Engineer: A phenylalanine juts from a helix in the middle of this site. The target is NAD(P)H-dependent oxidoreductase subunit E from Pseudomonadota, or possibly one domain of it: MQTDQTPVAAPAVRPFDADAVRTRAEALKHLDGALMPILHDLQETYGYIDEAALPIIADVLNLTRAEVHGVVSFYHDFRRMPGGR

The starting design is a 64-residue minibinder: QDLADILKEVFKDSPREKEAFMMLLFENLQKGTLKKAVEKAAEELGSEKAKEFLKRFKKWFANN

Here is the predicted structure of the unmutated complex.
Amino acid sequence: MQTDQTPVAAPAVRPFDADAVRTRAEALKHLDGALMPILHDLQETYGYIDEAALPIIADVLNLTRAEVHGVVSFYHDFRRMPGGR
Amino acid sequence: QDLADILKEVFKDSPREKEAFMMLLFENLQKGTLKKAVEKAAEELGSEKAKEFLKRFKKWFANN
Repeated sequence: MQTDQTPVAAPAVRPFDADAVRTRAEALKHLDGALMPILHDLQETYGYIDEAALPIIADVLNLTRAEVHGVVSFYHDFRRMPGGR
Repeated sequence: QDLADILKEVFKDSPREKEAFMMLLFENLQKGTLKKAVEKAAEELGSEKAKEFLKRFKKWFANN
């Protein structure tokens, strides 16, 4: 679903696709600490981390939604730090 | 109140210590769960502020 509130440039990334997000998360869930690689993948793919992705990630990784939200809140601060890529 | 707010409050006067804790936290997040990562980061940093964050984190985690 696209929104009318796209910034000045055309949308940089494709619309949210729940099946694609689940497939990507499933492909990475075998990694130790898989949440971080999944978040990096979504950030690179969509240019942002859509709230709709968080319950899907929680389900795939068997984590609570609160835990996933907590990490995402830290993730944005972490990316602004030197060496936080 | 979310975890990012707790982090800001605990480390508000120690930005270098906040950065050190964040780097340890995210290093450990690549190896395990959020709870384990917070516990390991607090142990590794060993500071009073890290212990305070861990204490507040446990309350938050129990309620979420």

Analyst: That phenylalanine is target F74, met by L3 and L7 from the binder's first helix and L25 and F26 from its second. Every structure and outcome here is computed, with nothing measured at the bench.

Engineer: Is the L3V/K12R/F26Y variant predicted to bind less well than the start?

Analyst: No, far better, and it becomes the working design. V3 covers target G70 and F74 as leucine does, while R12, in a loop, has no steady partner. Y26 keeps target M36 and F78 but leaves F74 and Y75. Binder L25 and L29 now reach F78 too, and D2 hydrogen-bonds to target S73. The helices may seat better, though no single mutation can take the credit.

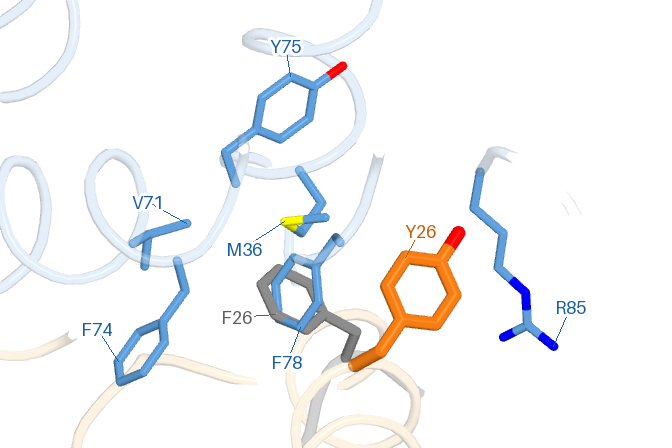
F26Y is shown with the old side chain gray, the new one orange, and target residues including M36, F74 and F78 blue. Dashes in these pictures mark polar contacts in a single prediction; the text follows the consensus of the predictions, so the two can differ.

Engineer: How does E19Q/M22R/L29V fare against the working design?

Analyst: Far worse in the prediction, with no reliable placement on the target. In the working design, M22 lies against target F74, D77, F78 and M81, and L29 against M36, V71 and F78, while E19 only grazes P82. Adding charge and shortening a leucine probably spoil this greasy face of helix 2.

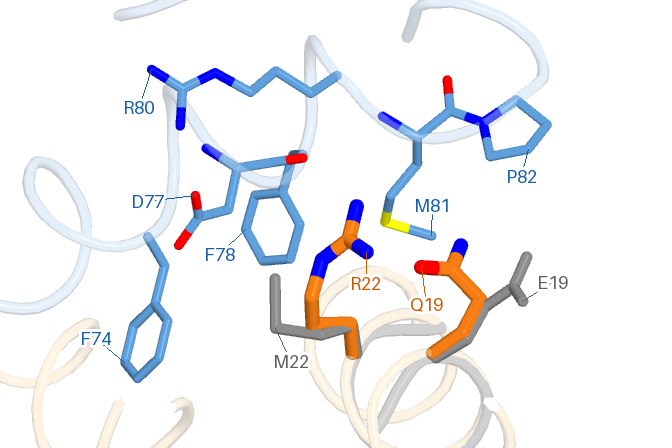
M22R and E19Q are laid onto the earlier design's pose beside target F74, F78, M81 and P82.

Engineer: What does K8R/W60M do to binding?

Analyst: It greatly weakens predicted binding, leaving the binder's position uncertain. K8 only brushes target D77, whereas W60, in helix 4, covers target A66 and G70. Such small residues leave room for a broad ring, so losing tryptophan is the likelier cause.

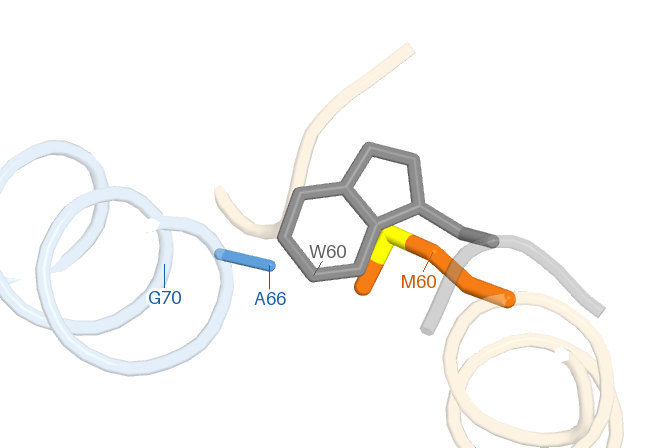
W60M is shown beside target A66 and G70.

Engineer: Is D2G/Y26F/F61M expected to bind less well than the working design?

Analyst: Yes, much less well. G2 loses the hydrogen bond to target S73, and M61 hardly reaches target E67, where F61 rests on both A66 and E67. F26 regains target F74 and Y75, which evidently doesn't rescue the combination.

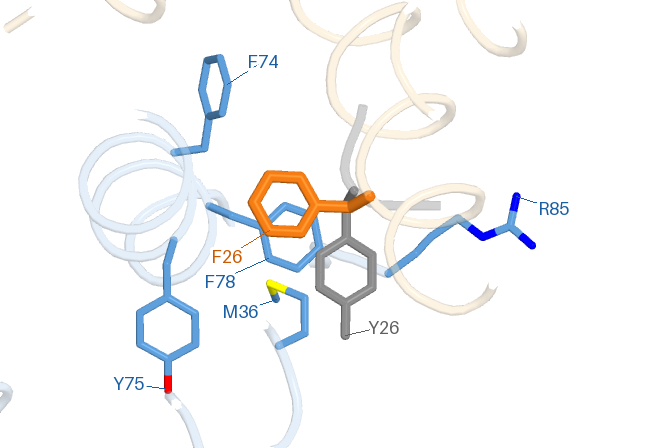
Y26F is shown among target M36, F74, Y75 and F78.

Engineer: Briefly, how does V3L/M22G/E43K compare?

Analyst: It is predicted to fare far worse. G22 gives up methionine's hold on target F74 and D77 and scarcely meets F78 or M81. Glycine also tends to loosen helices, making it the main suspect. L3 keeps valine's partners, and K43 makes no lasting contact.

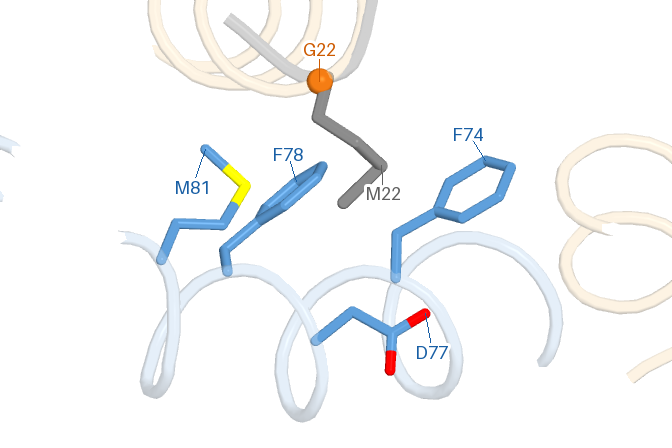
M22G is shown facing target F74, D77, F78 and M81.

Engineer: What is the effect of Q30M?

Analyst: It strengthens predicted binding and is carried forward. Q30, in helix 2, only skims target D32, G33 and M36, while methionine settles against M36 and P37. Binder L34 also gains contact with target E67. A flexible, nonpolar side chain seems to suit this hydrophobic edge better than an amide.

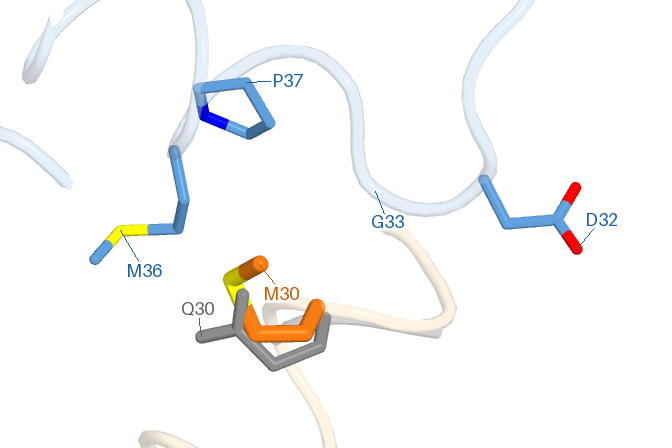
Q30M is shown near target D32, G33, M36 and P37.

Engineer: Does L7F/Y26E bind less well than that design?

Analyst: Yes, less well in the prediction. F7 still meets target F74, but E26 retains only F78, losing the tyrosine's contacts with target M36 and R85. A carboxylate is probably a poor substitute for a ring here, and it forms no salt bridge with that arginine.

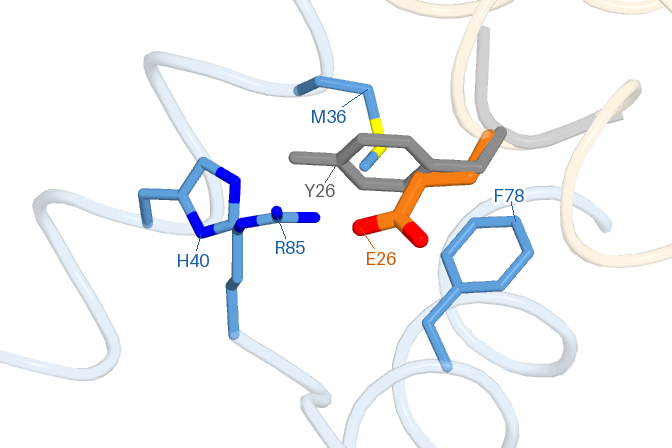
Y26E is shown with target M36, H40, F78 and R85.

Engineer: Could you describe how D2S/A4N fares?

Analyst: It is predicted to fare better, and both mutations join the working design. S2 gives up a hydrogen bond to target S73, but N4, in helix 1, takes over. It keeps alanine's contacts with target S73 and F74, and adds hydrogen bonds to S73, including its backbone, and to D77. An amide can both donate and accept, which plausibly explains the gain, though N4 isn't tested alone.

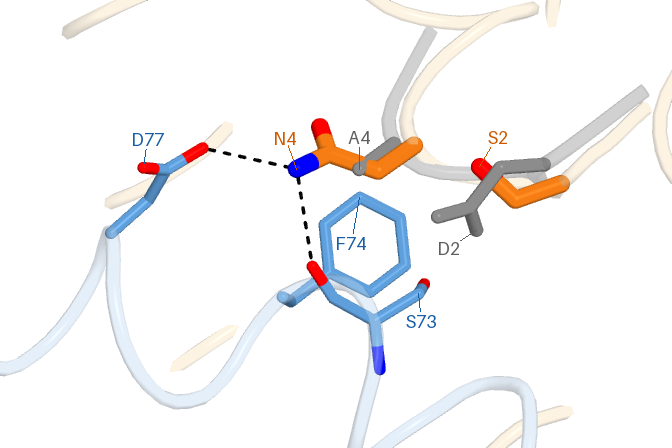
A4N and D2S are shown beside target S73, F74 and D77.

Engineer: What does S2L/L7W/L34Y do to binding?

Analyst: It sharply weakens modelled binding. In helix 3, Y34 trades leucine's backbone hydrogen bond with target E67 for a bond to the backbone of G70. L2 has no steady contact. W7 stays on target F74, but binder V3 and N4 lose it, suggesting that the larger rings crowd their neighbours.

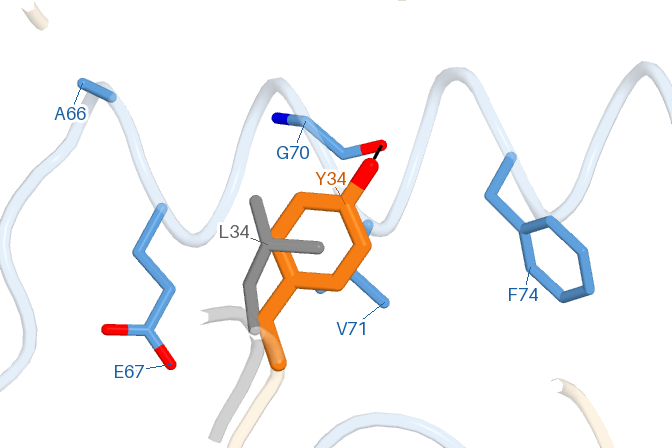
L34Y is shown against target E67, G70 and V71.

Engineer: Is V3L/M30I/N64L predicted to bind less well?

Analyst: Yes, by a wide margin. L3 loses target G70, I30 keeps M36, and the terminal L64 gains a firmer contact with A66. Elsewhere, binder Y26 leaves target R85, K35 loses its backbone hydrogen bond to E67, and F61 leaves A66. The altered shapes may shift the whole binder.

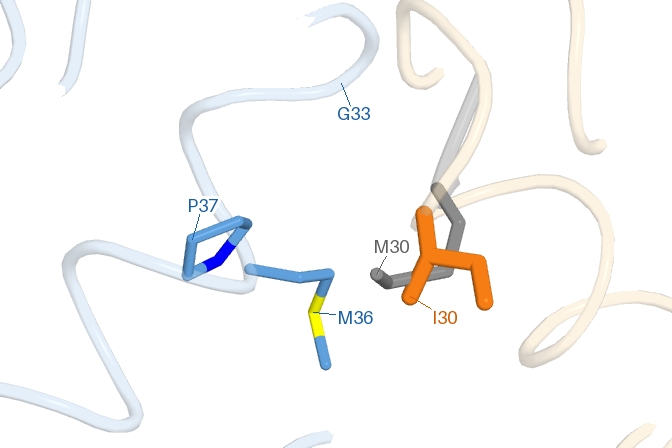
M30I is shown near target G33, M36 and P37.

Engineer: How does M23R/Y26W/G32E compare with the working design?

Analyst: Its predicted binding is far worse. R23, in helix 2, abandons target M81. W26 keeps target M36 and F78 but exchanges R85 for Y75, and the loop residue E32 stays at the fringe of target G33. Either the lost methionine or the bulkier ring could be responsible.

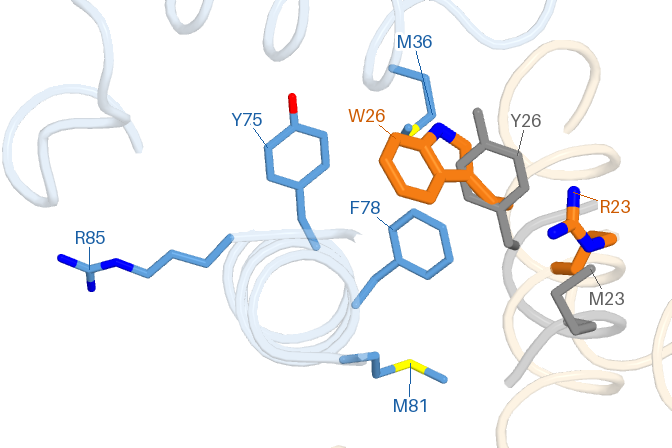
Y26W and M23R are shown with target M36, Y75, F78, M81 and R85.

Engineer: What happens to binding with E19K/L25Q/F53R?

Analyst: It is predicted to weaken greatly, and no trustworthy arrangement emerges. L25 normally sits against target F74 and F78, where a polar glutamine is probably unwelcome. Binder E19 and F53 have little target contact, though arginine at 53, in helix 4, might disturb the binder's own fold.

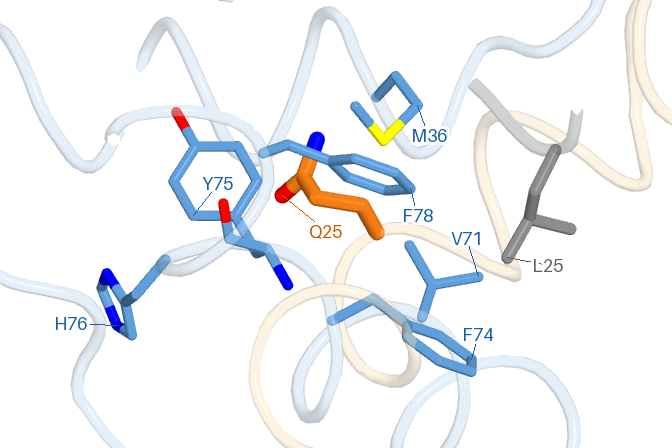
L25Q is laid onto the earlier design's pose near target V71, F74 and F78.

Engineer: Does N4H/Y26F/T33N bind less well?

Analyst: Yes, far less well, as modelled. H4 keeps a hydrogen bond to target D77 but loses those to S73. F26 swaps target R85 for F74, and N33 loses a marginal loop contact. Binder L25 and L29 also slip off target F78. A new salt bridge from binder K18 to D77 apparently can't compensate.

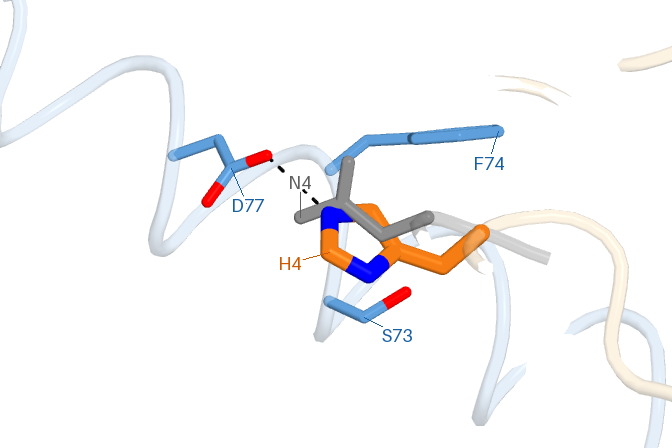
N4H is shown beside target S73, F74 and D77.

Engineer: How does M22R/L29V fare?

Analyst: Far worse, with no dependable predicted placement. Binder E19 is unchanged this time, so the pair is enough to do the damage. M22 and L29 both lean on target F78 in the working design, and I can't separate the cost of the charge from that of the shorter side chain.

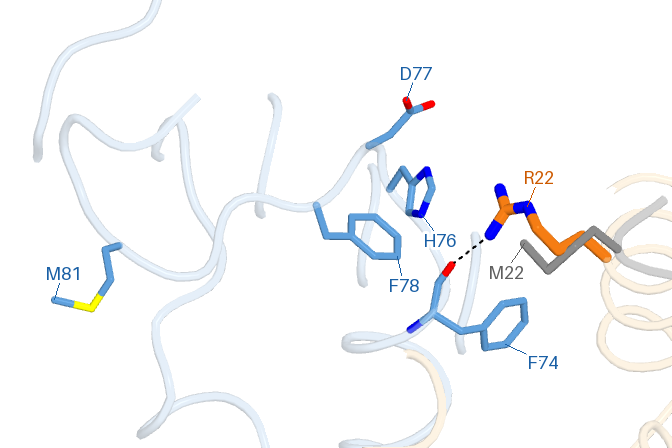
M22R is shown with target F74, D77, F78 and M81.

Engineer: What does Y26F do by itself?

Analyst: It weakens predicted binding. The ring still meets target M36 and F78, but the contact with R85 disappears. Only the hydroxyl is removed, so this isolates its value, perhaps in reaching the polar rim of the patch.

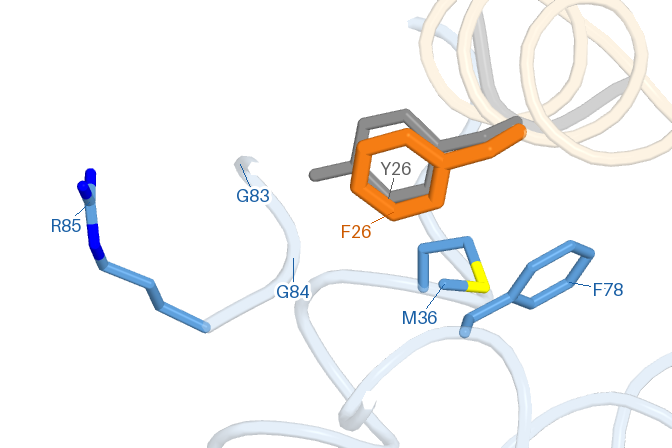
Y26F is shown near target M36, F78 and R85.

Engineer: Is V3L/N4A/L7A expected to bind less well?

Analyst: Yes, far less well. A4 keeps a backbone hydrogen bond to target S73 but loses the amide's bonds to S73 and D77, along with its F74 contact. L3 and A7 still touch target F74, although alanine presumably covers less of it. Binder K35 and F61 also let go of target E67.

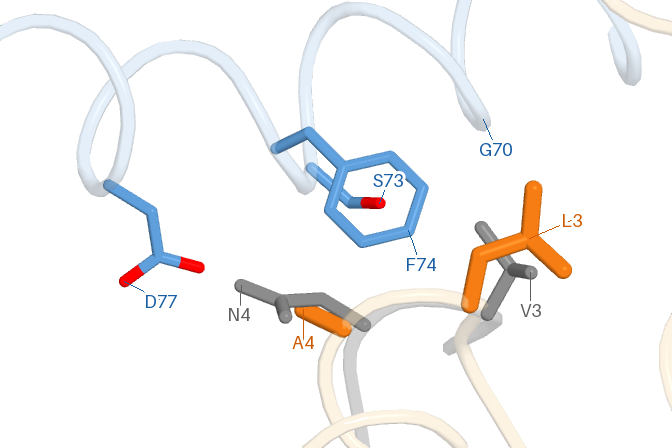
N4A and V3L are shown beside target G70, S73, F74 and D77.

Engineer: How does M22Y/K35P fare?

Analyst: Worse, according to the prediction. Y22 keeps target F78 and M81 but trades F74 for D77. P35, in helix 3, loses the backbone hydrogen bond to target E67, as expected of a residue with no backbone NH. Either change may contribute.

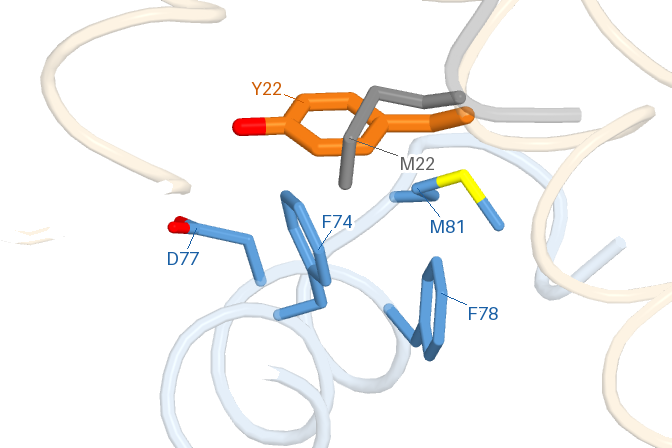
M22Y is shown facing target F74, D77, F78 and M81.

Engineer: What does L25I do to binding?

Analyst: It weakens computed binding. Leucine spans target F74 and F78, while isoleucine reaches only F78, and binder Y26 loses target R85. The two side chains are similarly greasy, so branching closer to the backbone probably gives the poorer fit.

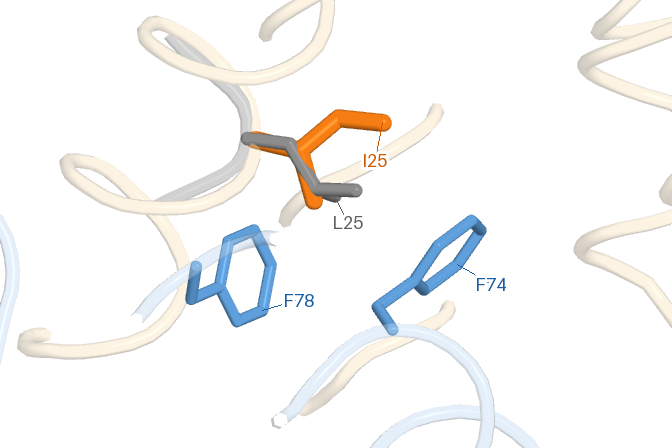
L25I is shown against target F74 and F78.

Engineer: Which design comes out best overall?

Analyst: The one carrying D2S/L3V/A4N/K12R/F26Y/Q30M. It is predicted to bind far better than the start, with a confidently modelled interface: QSVNDILKEVFRDSPREKEAFMMLLYENLMKGTLKKAVEKAAEELGSEKAKEFLKRFKKWFANN

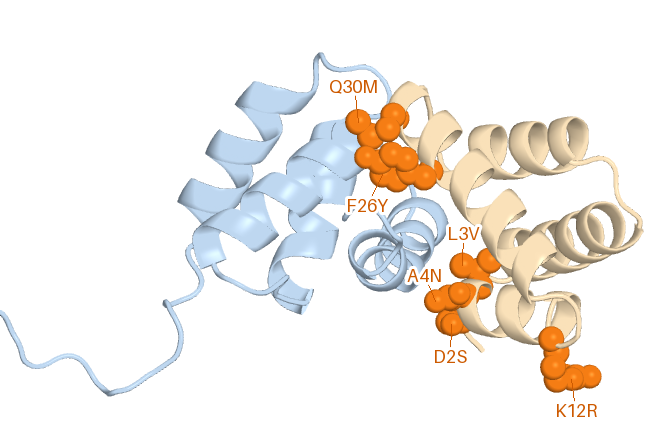
The whole final complex is shown with the target pale blue, the binder pale orange, and side chains that differ from the start as orange spheres.

Engineer: So what does this target want from a binder?

Analyst: The predictions favor a closely fitted nonpolar face over target M36, V71, F74, F78 and M81. Binder M22, M23, L25 and L29 supply it from helix 2, with V3 and L7 meeting F74 from helix 1. The clearest evidence, from single mutations, supports leucine at 25, tyrosine at 26 and methionine at 30.

Around that face, they favor a small amide at binder position 4 for target S73 and D77, with K8 forming a salt bridge to D77. Backbone hydrogen bonds from L34 and K35 hold target E67, and the rings of W60 and F61 cover A66.

They disfavor charged or polar replacements in the greasy centre, glycine at 22, proline at 35, bulkier rings at 7, 26 or 34, and methionine at 60 or 61. Those warnings come from combined mutations, so each is less certain on its own.